Reading a nanobody's contacts with a GntR-type DNA-binding domain, one edit at a time

The most distinctive residue at this site is a tryptophan. It sits on a helix of the target, with a glutamate close by on the same helix and a second glutamate on another, so a binder here meets a broad aromatic surface beside negative charge. The target is an HTH gntR-type domain-containing protein from Pseudomonadota, and GntR-family proteins are typically bacterial transcription regulators. The binder is a nanobody. Poses and verdicts alike are computed, inferred from how a structure prediction model scores the interface; nothing here has been measured.

Target sequence: MEGVSTQQIVEKVWLSIAERRLRPGVQLKEEKMAEIFDVSRARIRQALASLKREGLVDILPNRGAFVCKLLSGKPGMFSL
Starting nanobody: EVQLVESGGGLVQAGGSLRLSCVASGITLSGRIMAWYRQPPGNERDWVATIFRERTAYADSVKGRFTVSRDNAKNTLYLQMNSLEPEDTATYYCWDDRSDIWGQGTLVTVSS

Modelled complex:
Amino acid sequence: MEGVSTQQIVEKVWLSIAERRLRPGVQLKEEKMAEIFDVSRARIRQALASLKREGLVDILPNRGAFVCKLLSGKPGMFSL
Amino acid sequence: EVQLVESGGGLVQAGGSLRLSCVASGITLSGRIMAWYRQPPGNERDWVATIFRERTAYADSVKGRFTVSRDNAKNTLYLQMNSLEPEDTATYYCWDDRSDIWGQGTLVTVSS
């Protein structure tokens, strides 16, 4: 049984970022996303890794995943 | 200093096409989130399209009719608008996410 694919999750998050529904610096909580998409947390982690490789998300150790702030220029947590 | 200058607007009949340009100076467009917005007369500014690297996204009202693209060599963002409708009448703005800078806008008027 296939559920929502990693690529589908990536596309939905991209669209939300592109429309500014997900603002820079907003946290993307794995458990919440797993619930929303009705998939495993492992599937969410795969999607977040893909988004990180594209520069759309930052993953901070012990802090979680965040929508990347392209304007800040600071590594890690966004202050804006 | 960052400047964005839109051009290509004008009067066109419904069903027609226009290509808008946004020439940037003071920044390099590659690797940035860039977007087109539009402000219909007497209304709020609405999102139209966004481009980031190879990714594009469009408002539902323009999907299949508008195409955003960029030419990194000319440091220019484009919006190709096809099958124009009177509801597309607006001032179109180019926006750079990183600097939060807008252009001055270019007016598109679509007559029926």

The tryptophan is the target's Trp14, and its acidic neighbors are the target's Glu11 and Glu54. In the starting model, most contacts come from the nanobody's CDR2. Its Arg55 forms salt bridges with both glutamates and lies against Trp14. Phe52 packs on Trp14 and Leu56, Ala57 also rests on Trp14, and the backbone of Thr56 hydrogen-bonds to it. The side chains of Thr50 and Arg53 hydrogen-bond to the backbone of the target's Ala18 and Glu54. Outside CDR2, framework Trp47 packs on Ala18 and Glu19, and CDR3 Trp95 packs on Arg20. Each variant below is compared with the running best, which at first is this starting design.

The first variant puts leucine in place of Arg55, in the middle of CDR2. It is strongly disfavored by the calculation, and the running best stays as it is. Arginine had paired with the target's Glu11 and Glu54 while covering Trp14; the model cannot place the leucine reliably. A likely reason is charge: leucine is greasy enough for a tryptophan but offers nothing to two glutamates.

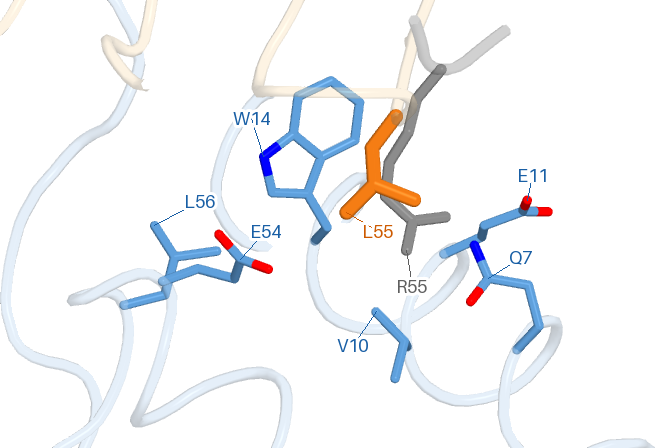
Close-up of leucine in place of Arg55, with the old side chain in gray, the new one in orange and the target's residues, including Glu11, Trp14 and Glu54, in blue. Only one of the repeated predictions is pictured each time, with dashes for its possible hydrogen bonds; the text follows the consensus of the predictions, so the two can differ.

Next comes lysine in place of the nanobody's Arg53, also in CDR2. The calculation is indifferent, and the edit is not carried forward. Arginine's side chain hydrogen-bonds to the backbone of the target's Glu54, and lysine's does the same. Both side chains are long and positively charged, which probably explains why the swap goes unnoticed.

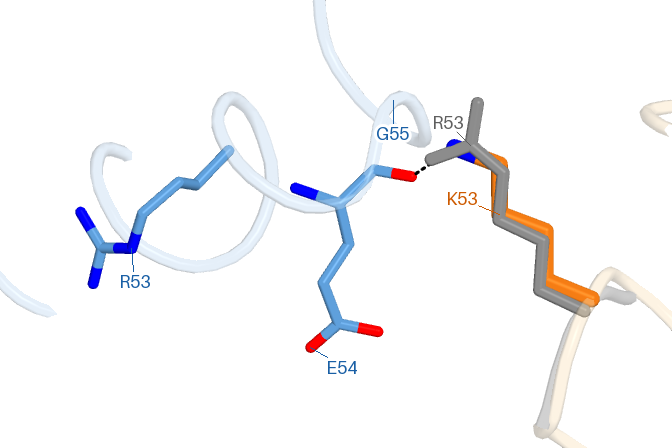
Close-up of lysine in place of the nanobody's Arg53, near the target's Arg53, Glu54 and Gly55.

Another variant has aspartate in place of Arg55. It is predicted to destabilize the complex severely, so the running best is unchanged. The salt bridges to Glu11 and Glu54 and the packing on Trp14 give way to a side chain with no trustworthy placement. Here the charge is reversed, and a negative group facing two glutamates would be expected to repel them.

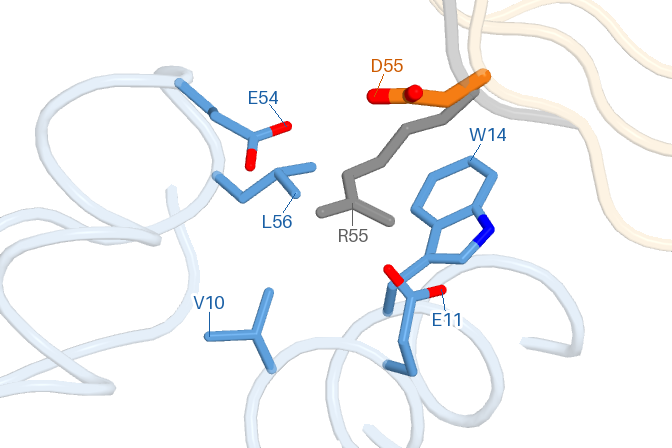
Close-up of aspartate in place of Arg55, laid onto the earlier design's pose, with the target's Glu11, Trp14 and Glu54.

Valine in place of Thr56, the next CDR2 position along, leaves the prediction essentially level, and the running best keeps its threonine. Before the edit, the backbone of Thr56 hydrogen-bonds to the target's Trp14; afterward, valine makes only slight contact there. Since the score does not suffer, threonine's polar hydroxyl seems to matter little at this position.

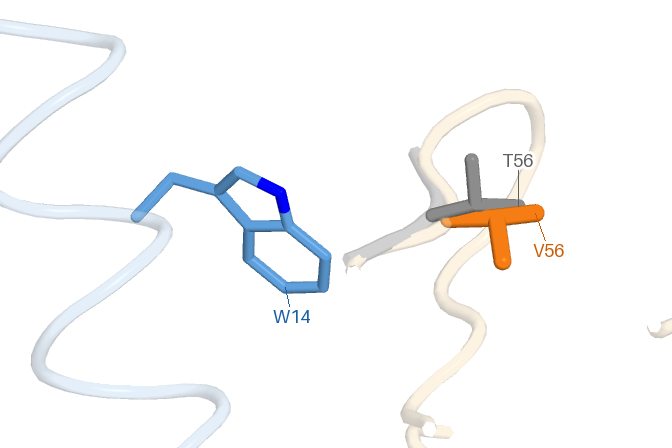
Close-up of valine in place of Thr56, beside the target's Trp14.

The following variant carries two edits: phenylalanine in place of Arg55, and aspartate in place of Ser99 in CDR3. Together they are heavily disfavored by the calculation and are not kept. Neither new side chain is placed with confidence. Ser99 had no steady contact with the target, whereas Arg55 held both glutamates and Trp14, so the loss of positive charge at 55 is the likelier cause. This pair alone cannot prove it.

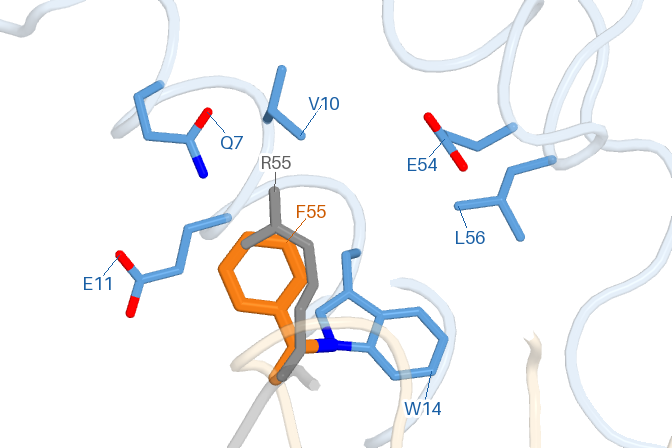
Close-up of phenylalanine in place of Arg55, with the target's Glu11, Trp14, Glu54 and Leu56.

Histidine in place of Arg55 is then paired with valine in place of Thr56. The pair is predicted to destabilize the complex by a large margin, and the running best stands. Neither replacement has a dependable position. The valine was neutral by itself, which points toward the histidine, though the two could also act jointly. Histidine is usually mostly uncharged at neutral pH, so it is probably a weak substitute for arginine beside two acids.

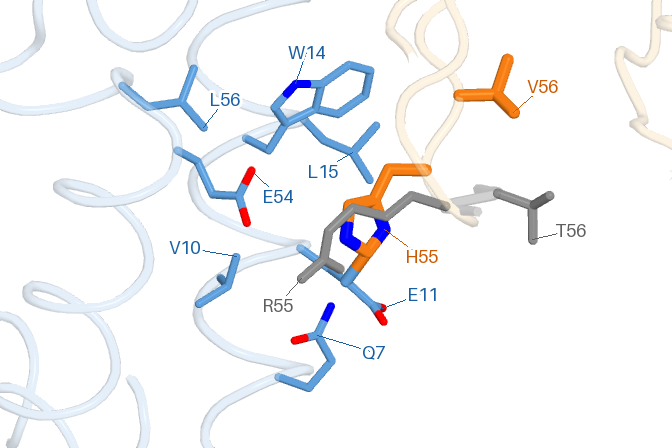
Close-up of histidine in place of Arg55 and valine in place of Thr56, around the target's Glu11, Trp14 and Glu54.

Leucine in place of Phe52, in CDR2, is strongly disfavored by the calculation, and phenylalanine remains in the running best. That phenylalanine packs on the target's Trp14 and Leu56, while the leucine is not modelled confidently anywhere. Both residues are hydrophobic, so the missing aromatic ring, a natural partner for tryptophan, is a reasonable explanation.

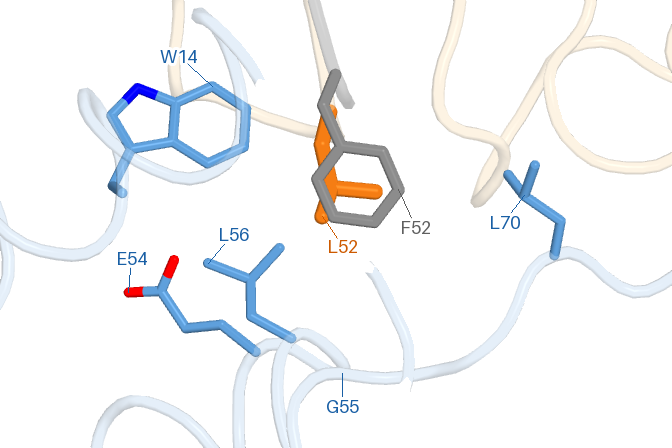
Close-up of leucine in place of Phe52, with the target's Trp14, Gly55 and Leu56.

A different variant places phenylalanine in place of Thr50, at the start of CDR2. The complex is predicted to be far less stable, and the edit is dropped. Threonine is compact, and its side chain both hydrogen-bonds to the backbone of the target's Ala18 and packs on that residue. Phenylalanine cannot make that hydrogen bond and is much bulkier. Either difference could account for the loss of a confident pose.

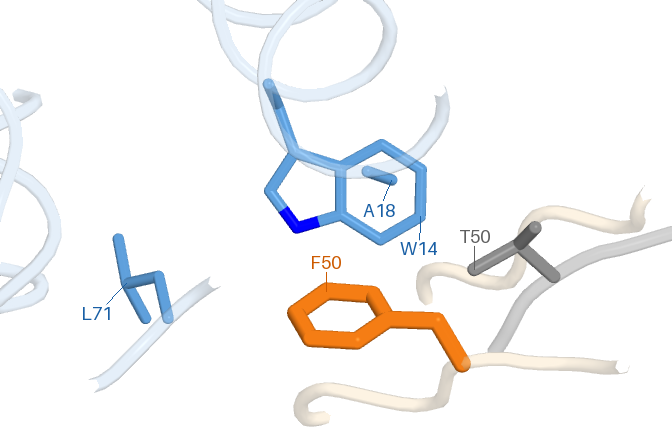
Close-up of phenylalanine in place of Thr50, near the target's Trp14, Ala18 and Leu71.

Isoleucine in place of Ala57, at the far end of CDR2, fares very badly in the calculation and is left behind. Alanine rests on the target's Trp14; isoleucine has no settled position in the model. As isoleucine is the more hydrophobic of the two, size is the more plausible problem.

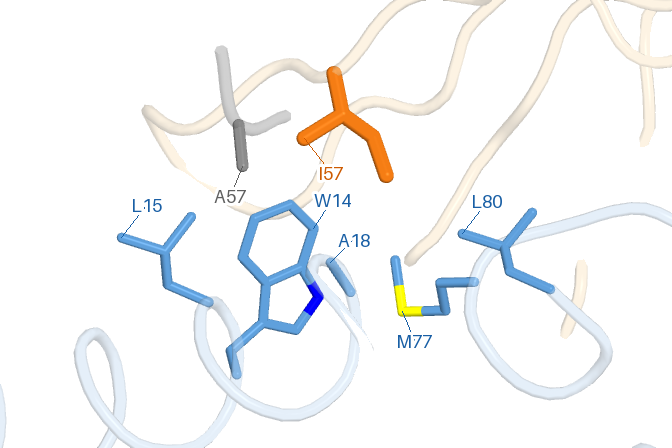
Close-up of isoleucine in place of Ala57, with the target's Trp14, Leu15 and Ala18.

Two edits arrive together in the next variant: threonine in place of Arg55, and glutamate in place of Ser99. The combination is deeply disfavored by the calculation, and the running best does not move. Threonine is short and uncharged, so it cannot replace arginine's salt bridges to Glu11 and Glu54. Neither new side chain is confidently placed, however, and the share belonging to the CDR3 edit remains unknown.

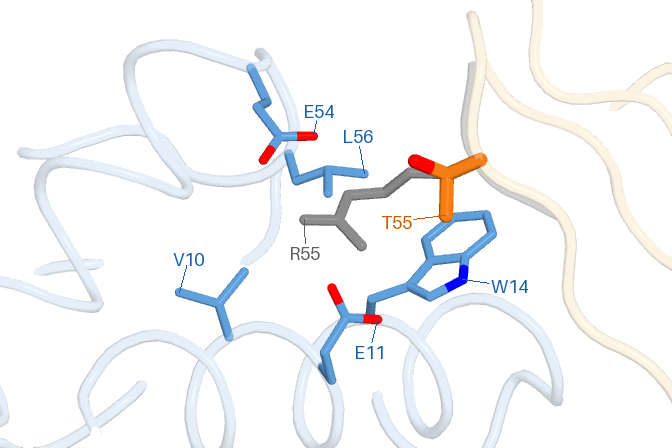
Close-up of threonine in place of Arg55, laid onto the earlier design's pose, with the target's Glu11, Trp14 and Glu54.

Asparagine in place of Ala57 is also predicted to destabilize the complex greatly, and alanine stays. The contact with the target's Trp14 is again replaced by an uncertain pose. Asparagine is polar where isoleucine was greasy, yet both are larger than alanine, which makes limited space the simplest reading of the two results.

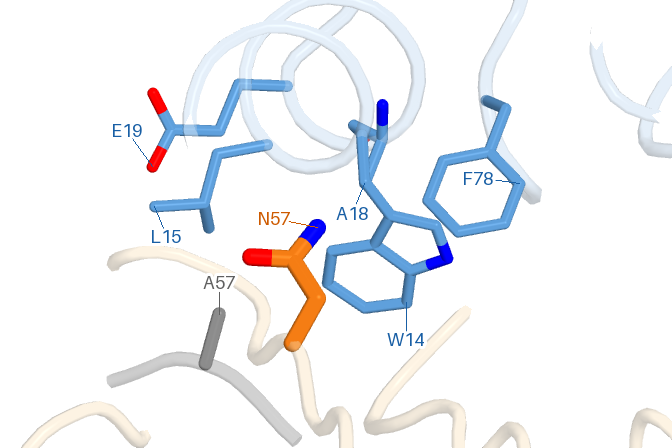
Close-up of asparagine in place of Ala57, around the target's Trp14, Leu15 and Ala18.

The next variant has lysine in place of the nanobody's Glu54, in CDR2, and alanine in place of Arg98, in CDR3. It is favored by the calculation and becomes the new running best, with both edits carried forward. The contacts do not explain why. Position 54 has no steady contact with the target before or after, and position 98 only grazes the target's Leu70 and Leu71 in either form. Nor can the gain be divided between the two edits.

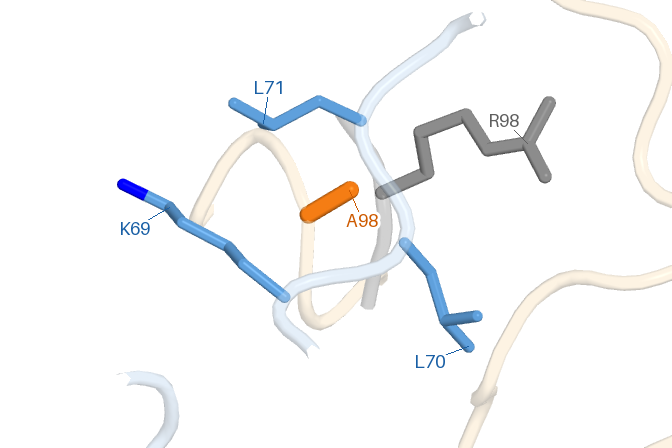
Close-up of alanine in place of Arg98, beside the target's Lys69, Leu70 and Leu71.

On that background, phenylalanine takes the place of Ile33, in CDR1. This edit is predicted to stabilize the complex further, and it joins the running best. Isoleucine had packed on the target's Leu70 alone; phenylalanine reaches Ile17, Ala18, Arg20 and Leu70. The nanobody's Asp97, in CDR3, also gains a salt bridge with Arg20. The larger hydrophobic side chain probably helps by covering more of this mostly nonpolar patch.

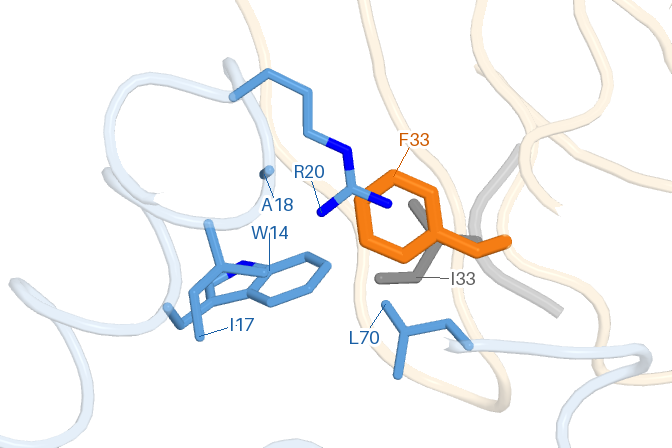
Close-up of phenylalanine in place of Ile33, with the target's Ile17, Ala18, Arg20 and Leu70.

Phenylalanine in place of Arg55 returns, this time with Ser99 untouched. It is again strongly disfavored by the calculation, and the running best keeps its arginine. The salt bridges with Glu11 and Glu54 and the packing on Trp14 have no confident replacement. On this newer background, the edit at 55 is enough by itself to cause a large loss. An aromatic ring may suit Trp14, but it apparently does not make up for the missing charge.

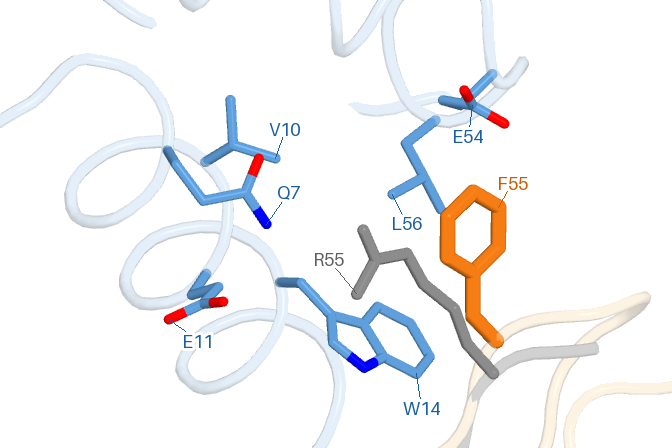
Close-up of phenylalanine in place of Arg55 as a single edit, with the target's Glu11, Trp14 and Glu54.

Isoleucine in place of Leu29, in CDR1, makes no real difference to the prediction, and leucine stays. Neither side chain has a steady contact with the target, and the two are the same size and equally nonpolar, so a flat result is unsurprising.

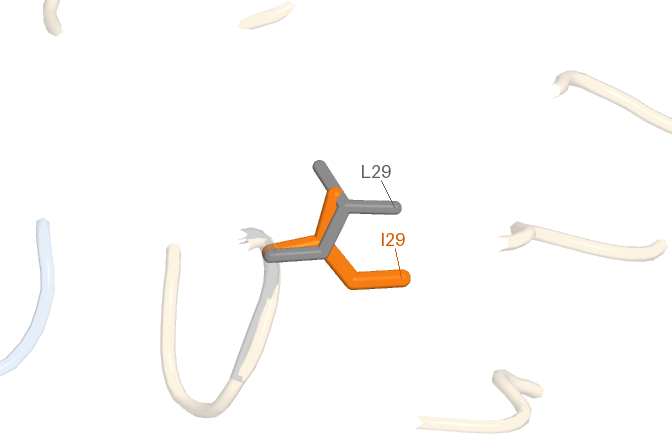
Close-up of isoleucine in place of Leu29, where no target residue is near enough to be drawn.

Glutamate in place of Asp97, in CDR3, is favored by the calculation and becomes part of the running best. Aspartate's salt bridge with the target's Arg20 disappears. In exchange, glutamate's side chain hydrogen-bonds to the backbone of Leu71 and Ser72, makes a further hydrogen bond to Ser72, and packs on Leu71. Phe33 stops packing on Arg20, but its backbone gains a hydrogen bond to Ser72. The acid is the same and only the length differs, so the extra reach is the likely source of the benefit.

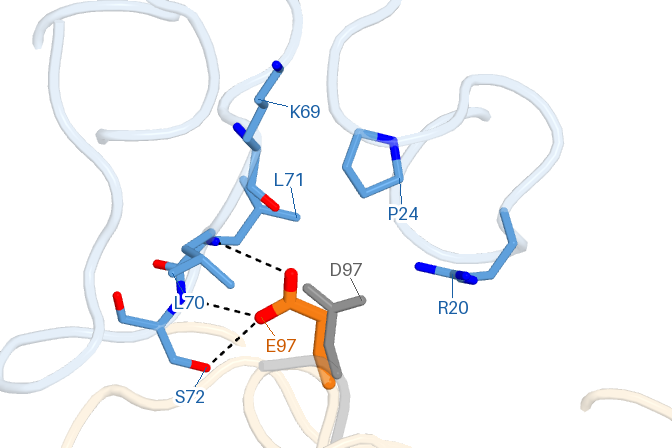
Close-up of glutamate in place of Asp97, with the target's Arg20, Leu70, Leu71 and Ser72.

One more variant combines asparagine in place of Arg32, in CDR1, with methionine in place of Glu97. The pair is predicted to destabilize the complex drastically, and neither edit is kept. Arg32 had packed on the target's Ser72, and Glu97 had held Leu71 and Ser72; both replacements are poorly defined in the model. Methionine has no charge and could not renew glutamate's hydrogen bonds, but with two edits made at once, the blame cannot be assigned.

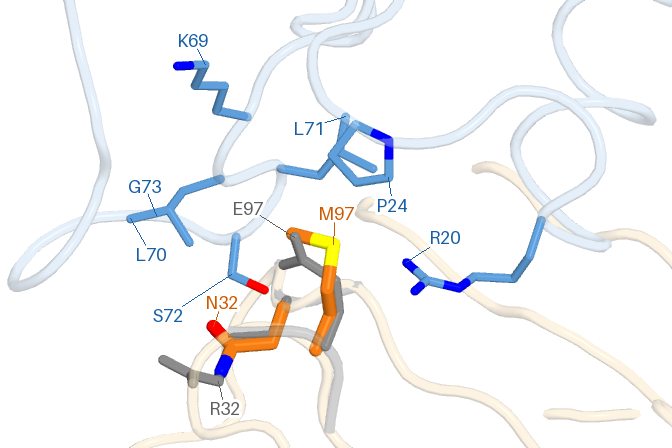
Close-up of asparagine in place of Arg32 and methionine in place of Glu97, laid onto the earlier design's pose, with the target's Leu71 and Ser72.

The overall best is therefore the design with Phe33, Lys54, Glu97 and Ala98. It is predicted to be far better than the starting nanobody, with a confidently modelled interface, though whether it binds in reality is unknown.

Final nanobody: EVQLVESGGGLVQAGGSLRLSCVASGITLSGRFMAWYRQPPGNERDWVATIFRKRTAYADSVKGRFTVSRDNAKNTLYLQMNSLEPEDTATYYCWDEASDIWGQGTLVTVSS

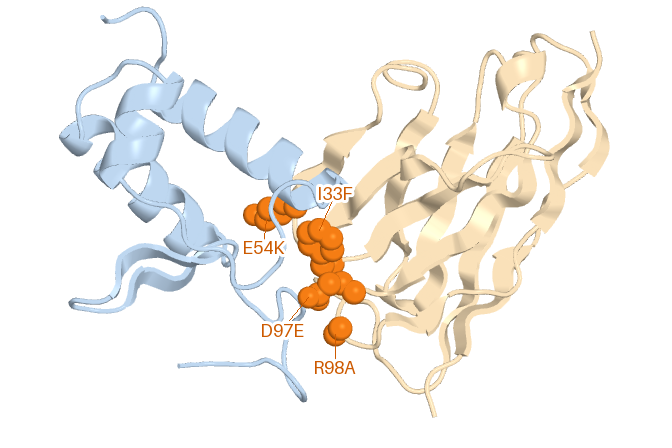
The whole final complex, with the target in pale blue, the nanobody in pale orange, and the side chains at 33, 54, 97 and 98 that differ from the start shown as orange spheres.

What, then, does this target want from a binder? Around Trp14, the predictions favor a positively charged side chain that can also lie against the ring. Arg55 does both, and every variant that replaced it fell far behind, whether the newcomer was greasy, aromatic, polar or acidic. Leucine, aspartate and phenylalanine failed as single edits; histidine and threonine came with a second change, so their evidence is softer. Lysine was not tried at 55.

The neighboring positions have narrower needs. Position 52 favors an aromatic residue over leucine. Position 57 favors alanine, since two larger residues, one greasy and one polar, both lost heavily. Position 50 favors a small side chain able to hydrogen-bond to the backbone of Ala18, and bulky phenylalanine is best avoided there. Position 53 accepts arginine or lysine, and position 56 accepts threonine or valine.

At the other end of the site, the predictions favor a large aromatic residue at 33, spread over the target's Ile17, Ala18 and Leu71, and a glutamate at 97, long enough to hydrogen-bond around Leu71 and Ser72. Replacing Glu97 with methionine looks unwise, but that edit was only seen alongside the loss of Arg32, so either position could be the sensitive one. Lysine at 54 with alanine at 98 is worth keeping as a pair, for reasons the contacts do not reveal. Trp47 and Trp95 also touch the target in the final model, but neither was varied, so their importance remains an open question.